# Refining a nanobody against a Mesorhizobium cupin domain-containing protein

Target sequence: MAEDVKNLTVESGTTLSYRNHPLCDVNDHVVRMSVMTEAFYWHLHPDSDEVFMGIEGRLAIDLEHTTVELGPNDLYCVKKGMAHRTRPLTERSVNLTLERAIMETIRIESPTPG

Starting nanobody, numbered sequentially along its chain: EVQLVESGGGLVQPGGSLRLSCAASGYDISSYAFGWYRQAPGKGREFVAAINYRGYINYADSVKGRFTISRDNSKNTVYLQMNSLRAEDTAVYYCAAKSRSDRFMSYWGQGTQVTVSS

The predicted pose of the binder on its target:
Amino acid sequence: MAEDVKNLTVESGTTLSYRNHPLCDVNDHVVRMSVMTEAFYWHLHPDSDEVFMGIEGRLAIDLEHTTVELGPNDLYCVKKGMAHRTRPLTERSVNLTLERAIMETIRIESPTPG
Amino acid sequence: EVQLVESGGGLVQPGGSLRLSCAASGYDISSYAFGWYRQAPGKGREFVAAINYRGYINYADSVKGRFTISRDNSKNTVYLQMNSLRAEDTAVYYCAAKSRSDRFMSYWGQGTQVTVSS
């Protein structure tokens, strides 16, 4: 089924500190947009990889042992089961994700120092 | 708010069949995606099958060819037909649902026990 053309600048308009919404369905997957001004909580997806694509600003993806930084045109795939969180490195960040339309999200606490 | 009620679990011999039902109350389910998950003793919860709002279906590799998910929007019900059951399919089976806008499953049923035993 044909869908309307999505303009990513228009789609990223929000005053919320975090907004995540679907842009288009791709069979059993979905492209979603995240707009962030604050860090998201630690979590993992046991049943889906998650591709991140930078659009605006800069985004950090914290992993257990390292941090990956995405700017516009950067792409990174967080593999299923990998604990991670996202946070803007700029006043705000915009990224897309590609992920299964139905995936489990397990919230976890931050890795505890000590 | 969506409430989900599973039914159809029970005890069955290896090679047998069961049909699980997930009745959704309070809303038209045509705009919701549904998934079946299971949790065996001593294991984490695992994905089994899903059907999205456009009818695309996905299965875990361990159940492909044996399990069939379907939905009947007129009855607000989702089904899991489980054939050729094996001992390793023993678990509590959960129905879960989310709207298209939700990123994660927002609604979960109480679970129904499936036991495959000779």

All structures and binding outcomes here are predictions, with no measurements behind them.

## Step 1

Problem: Do Arg54Thr in the binder's CDR2 and Ser106Leu in CDR3 weaken or strengthen its predicted grip?

Solution: They strengthen it greatly, and both are kept. Ser106 has no lasting contact, whereas leucine rests against target Ile102 and Glu104, plausibly burying nonpolar surface. Thr54 only grazes target Asp25 and Asn27, where arginine leaned on Asp25. Neighbouring contacts also shift, so neither replacement earns sole credit.

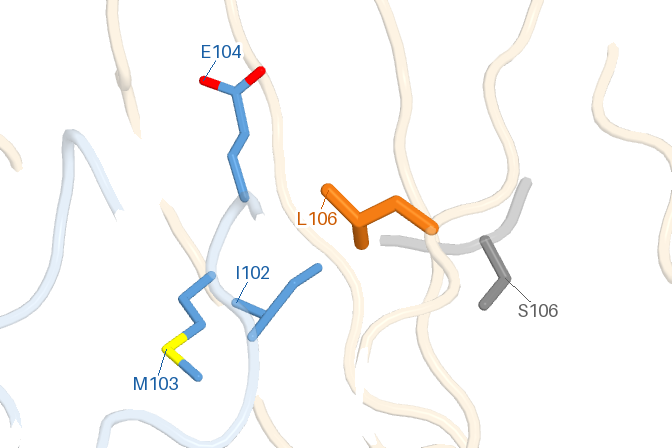
Ser106Leu near target Ile102 and Glu104, with the old binder overlaid on the new pose (old side chain gray, new orange, target residues blue). Throughout, dashed lines are the polar contacts of just the one model drawn; only those that persist from model to model count as bonds in the text.

## Step 2

Problem: How do Ala33Asn in CDR1 and Arg100Tyr in CDR3 alter predicted recognition of the target?

Solution: Recognition worsens sharply. In the best design so far, Ala33 touches target Ala101, while binder Arg100 lies against target Pro22, forms a salt bridge with Asp25 and hydrogen-bonds through its backbone to Arg32. The variant has no reliable placement. Neutral tyrosine cannot form that salt bridge, a possible cause.

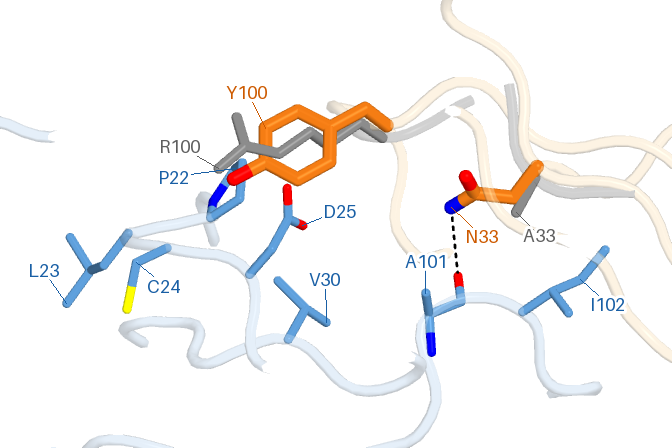
Arg100Tyr and Ala33Asn, with target Pro22, Asp25, Ala101 and Ile102.

## Step 3

Problem: Do Ala97Val and Leu106Lys, both in CDR3, raise, lower or preserve predicted binding?

Solution: They lower it. Lys106 gives up leucine's contacts with target Ile102 and Glu104, and Val97 loses alanine's faint touch on Ile102. Lysine forms no salt bridge with Glu104, suggesting that this spot favors nonpolar bulk over a complementary charge.

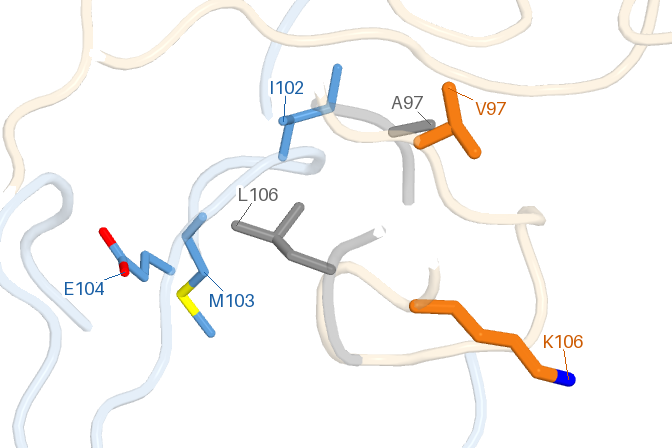
Leu106Lys and Ala97Val, with target Ile102, Met103 and Glu104.

## Step 4

Problem: Are Arg100Tyr and Arg103Pro in CDR3 expected to improve or worsen binding?

Solution: The prediction is much worse, with no dependable pose. Beforehand, binder Arg103 hydrogen-bonds to target Tyr18 and touches Asn20. Proline cannot donate that bond, and tyrosine cannot pair charges with target Asp25. Either loss could matter.

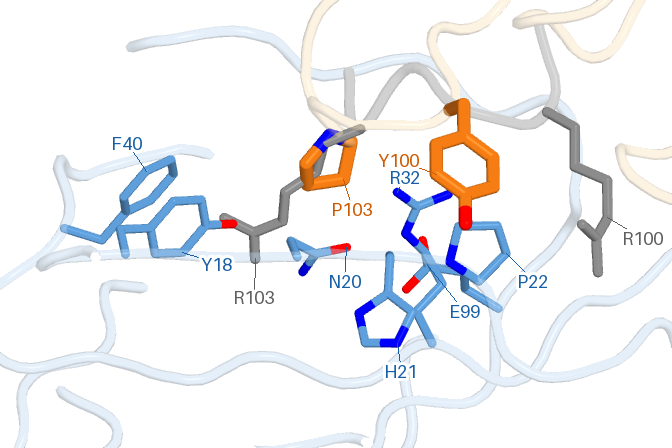
Arg103Pro and Arg100Tyr, with target Tyr18, Asn20, Pro22 and Arg32.

## Step 5

Problem: Would Tyr32Phe in CDR1, together with Arg100Tyr, disrupt predicted binding?

Solution: Yes, severely, leaving the binder's position uncertain. Binder Tyr32 has no regular partner on the target, and phenylalanine removes only its hydroxyl. Suspicion therefore falls on losing the arginine that faces target Asp25.

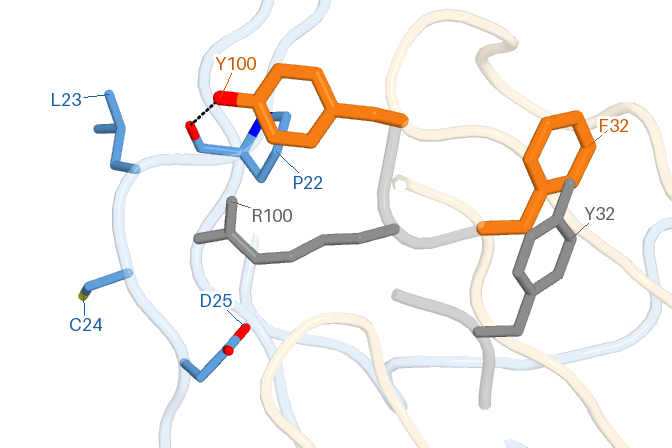
Arg100Tyr and Tyr32Phe, with target Pro22 through Asp25.

## Step 6

Problem: Do Arg100Tyr and its CDR3 neighbour Ser101Tyr weaken or strengthen the modelled grip?

Solution: They weaken it. Tyr100 touches target Pro22 and Val30 and keeps the backbone bond to Arg32, but the Asp25 salt bridge disappears. Tyr101 trades serine's backbone bond to Arg32 for contact with Pro22. The aromatic contacts apparently fail to repay the polar ones lost.

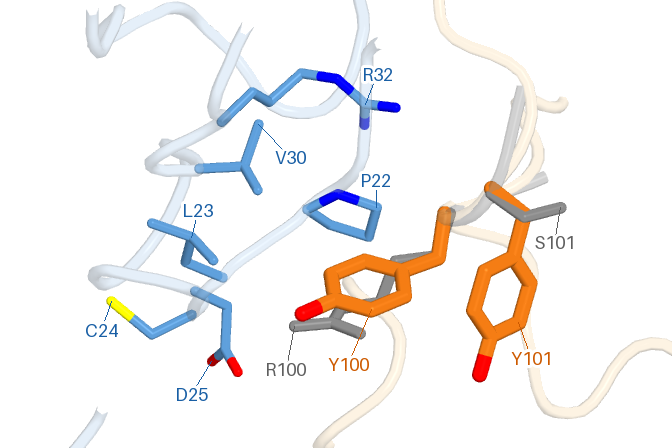
Arg100Tyr and Ser101Tyr, with target Pro22, Asp25, Val30 and Arg32.

## Step 7

Problem: How does Asn52Met in CDR2, paired with Arg100Tyr, alter computed recognition?

Solution: It deteriorates badly, and no trustworthy pose emerges. Binder Asn52 hydrogen-bonds to the backbone of target Asn27, a role methionine is poorly equipped for. Yet Arg100Tyr accompanies every setback but one so far, so methionine cannot be judged here.

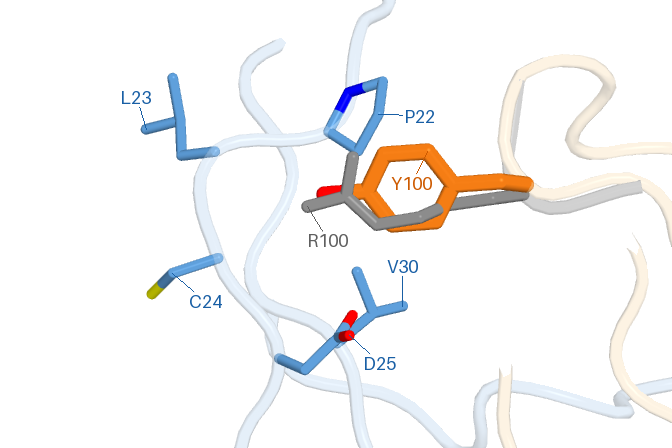
Arg100Tyr, with target Pro22, Asp25 and Val30.

## Step 8

Problem: Does Asn58Arg in CDR2, combined with Arg100Tyr, raise, lower or preserve expected binding?

Solution: The pair lowers it greatly. Asn58 touches target Asp28; arginine instead forms a salt bridge with target Asp47 and bonds to the Ile102 backbone, but presses against the target's own Arg100, a like charge. Binder Tyr100 retains only Pro22. Repulsion and lost anchoring probably outweigh the gains.

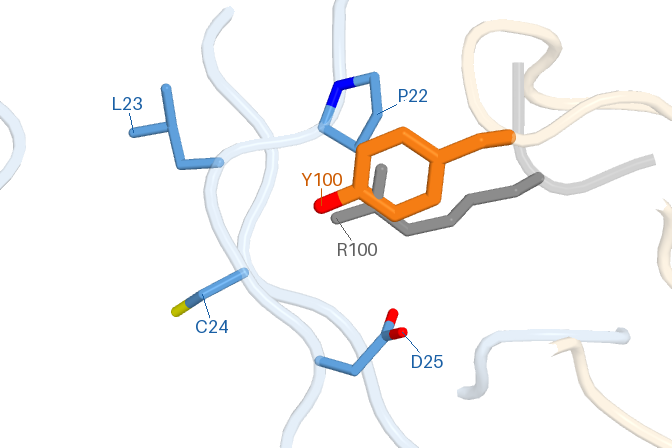
Arg100Tyr, with target Pro22 through Asp25.

## Step 9

Problem: Do Ala33His in CDR1 and Lys98Phe in CDR3 improve or worsen predicted binding?

Solution: They worsen it considerably, with no credible placement. Lys98 lies against target Ile102, near the like-charged Arg32, and Ala33 meets target Ala101. Phenylalanine would remove that repulsion, but two new rings may crowd this patch.

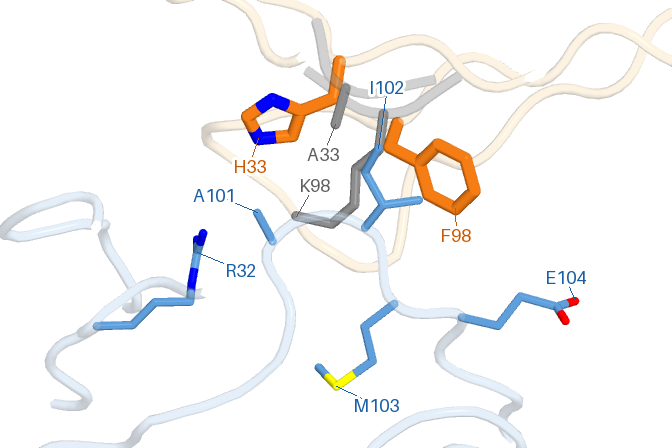
Lys98Phe and Ala33His, with target Arg32, Ala101 and Ile102.

## Step 10

Problem: Would Arg103Pro and Phe104Ile in CDR3 disrupt binding in the model?

Solution: No, they enhance predicted binding and are carried forward. Pro103 loses the hydrogen bond to target Tyr18, keeps Asn20 and adds Arg32. Ile104 retains target Phe40 and Thr105 while releasing Tyr41, His43 and His45. Binder Lys98 also no longer sits close to Arg32. A stiffer loop and less repulsion may explain the gain. Proline's acceptance here points to Arg100Tyr in step 4.

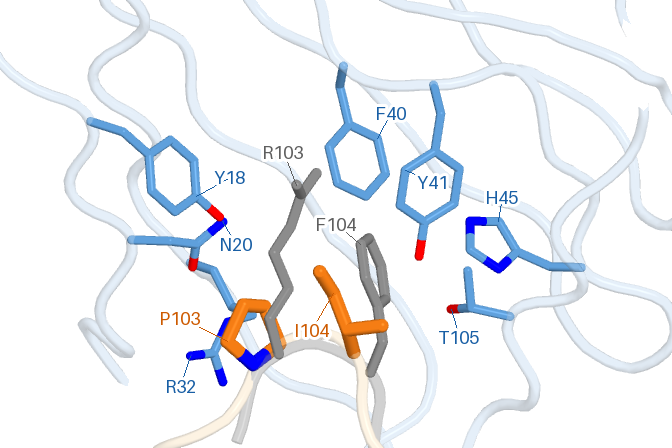
Arg103Pro and Phe104Ile, with target Asn20, Arg32, Phe40 and Thr105.

## Step 11

Problem: Do Ala33Lys in CDR1 and Leu106Thr in CDR3 weaken or strengthen the predicted grip?

Solution: They weaken it drastically, and the pose becomes unreliable. A long, charged side chain replaces the methyl beside target Ala101, while threonine offers less nonpolar surface to target Ile102 and Glu104. Every enlargement of Ala33 has accompanied an uncertain pose, hinting at limited room.

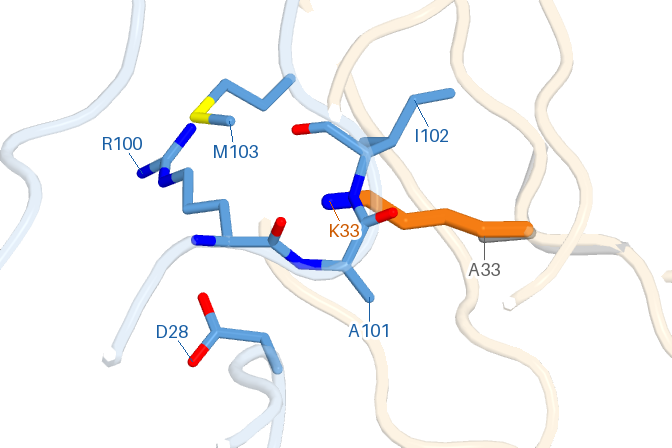
Ala33Lys overlaid on the earlier design's pose, with target Asp28, Arg100, Ala101 and Ile102.

## Step 12

Problem: How do Arg100Tyr and Ile104Tyr in CDR3 alter predicted recognition?

Solution: It becomes far poorer. Tyr104 keeps target Phe40 and Thr105, adds His43, His45 and Met103, and hydrogen-bonds to Glu50 and Thr105. Tyr100 touches target His21 and Pro22 but lacks the Asp25 salt bridge. The wider contact evidently does not rescue this pair.

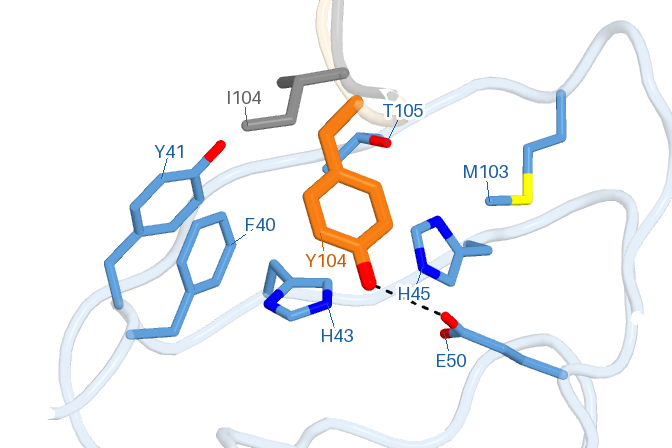
Ile104Tyr, with target Phe40, His43, His45, Glu50 and Thr105.

## Step 13

Problem: Do Tyr56Trp in CDR2 and Pro103Gly in CDR3 raise, lower or preserve computed binding?

Solution: They lower it substantially. Trp56 meets target Asn27 and Asp28 just as tyrosine does. Gly103 only brushes target Arg32 and Glu99, where proline nestles against Asn20 and Arg32. Lost packing and a floppier loop are plausible causes.

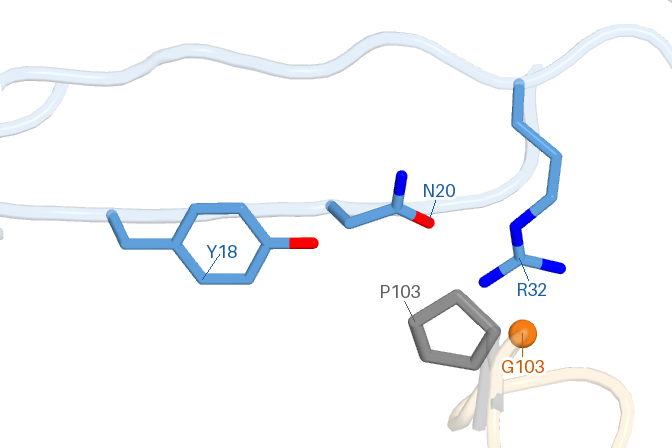
Pro103Gly, with target Tyr18, Asn20 and Arg32.

## Step 14

Problem: Should Gly35Pro in CDR1 and Tyr56Met in CDR2 improve or worsen binding?

Solution: They are predicted to worsen it. Pro35 meets target Ile102 more fully than glycine, and Met56 keeps target Asn27 and Asp28. However, binder Ala33, Tyr37 and Lys98 lose their respective contacts with Ala101, Asp47 and Ile102. Proline may distort the surrounding backbone.

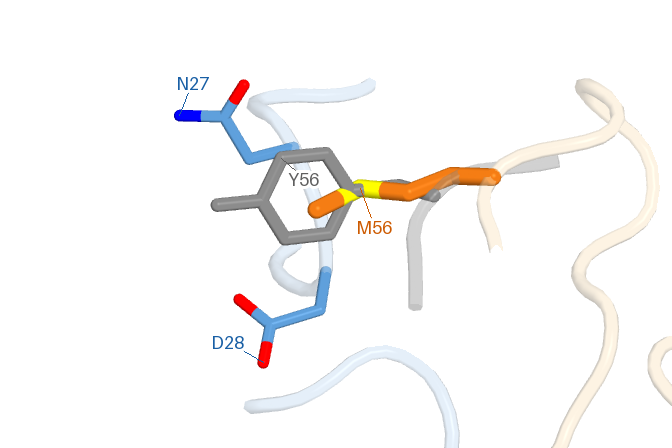
Tyr56Met, with target Asn27 and Asp28.

## Step 15

Problem: Would Asn58Gln in CDR2 and Arg100Lys in CDR3 disrupt predicted binding?

Solution: Yes, it declines. Lys100 preserves arginine's contacts, including the salt bridge to target Asp25, while Gln58 leaves target Asp28 to hydrogen-bond with target Arg100. The contacts offer no clear explanation, but keeping the charge is insufficient in this pair.

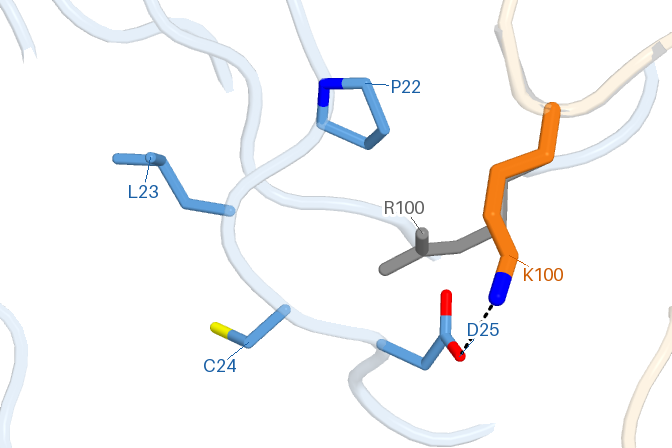
Arg100Lys, with target Pro22 through Asp25.

## Step 16

Problem: Do Asn52Met in CDR2 and Ser101Tyr in CDR3 weaken or strengthen the modelled grip?

Solution: They strengthen it, and both stay. Met52 exchanges the bond to target Asn27 for contact with Asp28 and Ile102. Tyr101 exchanges the backbone bond to target Arg32 for contact with Pro22. Binder Asn58 gains a hydrogen bond to Asp28, although Leu106 loses Ile102. Added nonpolar packing may help. Both replacements fared poorly alongside Arg100Tyr, further implicating that change.

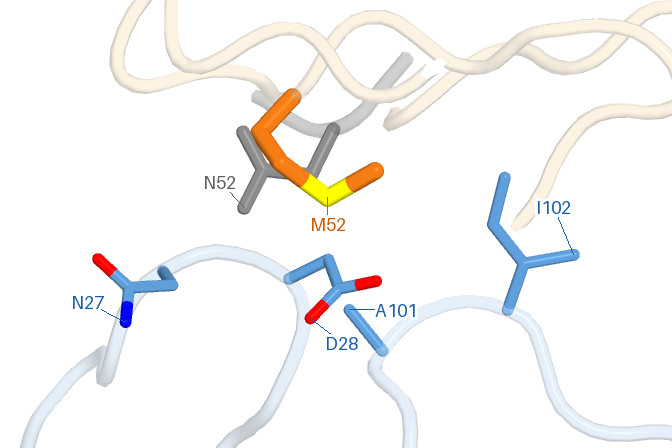
Asn52Met, with target Asn27, Asp28, Ala101 and Ile102.

## The resulting design

The best design overall carries Asn52Met, Arg54Thr, Ser101Tyr, Arg103Pro, Phe104Ile and Ser106Leu. Its interface is confidently modelled, and its predicted binding far exceeds the starting nanobody's.

Final sequence: EVQLVESGGGLVQPGGSLRLSCAASGYDISSYAFGWYRQAPGKGREFVAAIMYTGYINYADSVKGRFTISRDNSKNTVYLQMNSLRAEDTAVYYCAAKSRYDPIMLYWGQGTQVTVSS

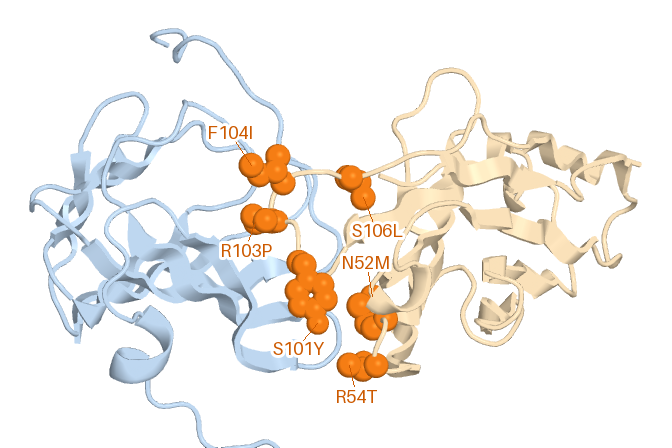
The whole final complex, with the target pale blue, the binder pale orange and side chains that differ from the start as orange spheres.

## What this target wants

The predictions favor arginine at binder position 100, bridging to target Asp25 beside Pro22 and bonding through its backbone to Arg32. Around it, they favor Tyr101 against Pro22, Pro103 against Asn20 and Arg32, and Ile104 against Phe40 and Thr105.

On the target's Ile102 and Glu104 loop, they favor mostly nonpolar contact: a small Ala33, Met52 and Lys98 at Ile102, and Leu106 at Glu104. In CDR2, Tyr53 and Thr54 meet target Asp25, Tyr56 covers Asn27 and Asp28, and Asn58 hydrogen-bonds to Asp28.

Above all, the predictions discourage tyrosine at binder position 100. They also count against larger residues at 33, proline at 35, longer side chains at 58, glycine at 103, and lysine or threonine at 106. Since replacements always came in pairs, each individual preference remains an inference.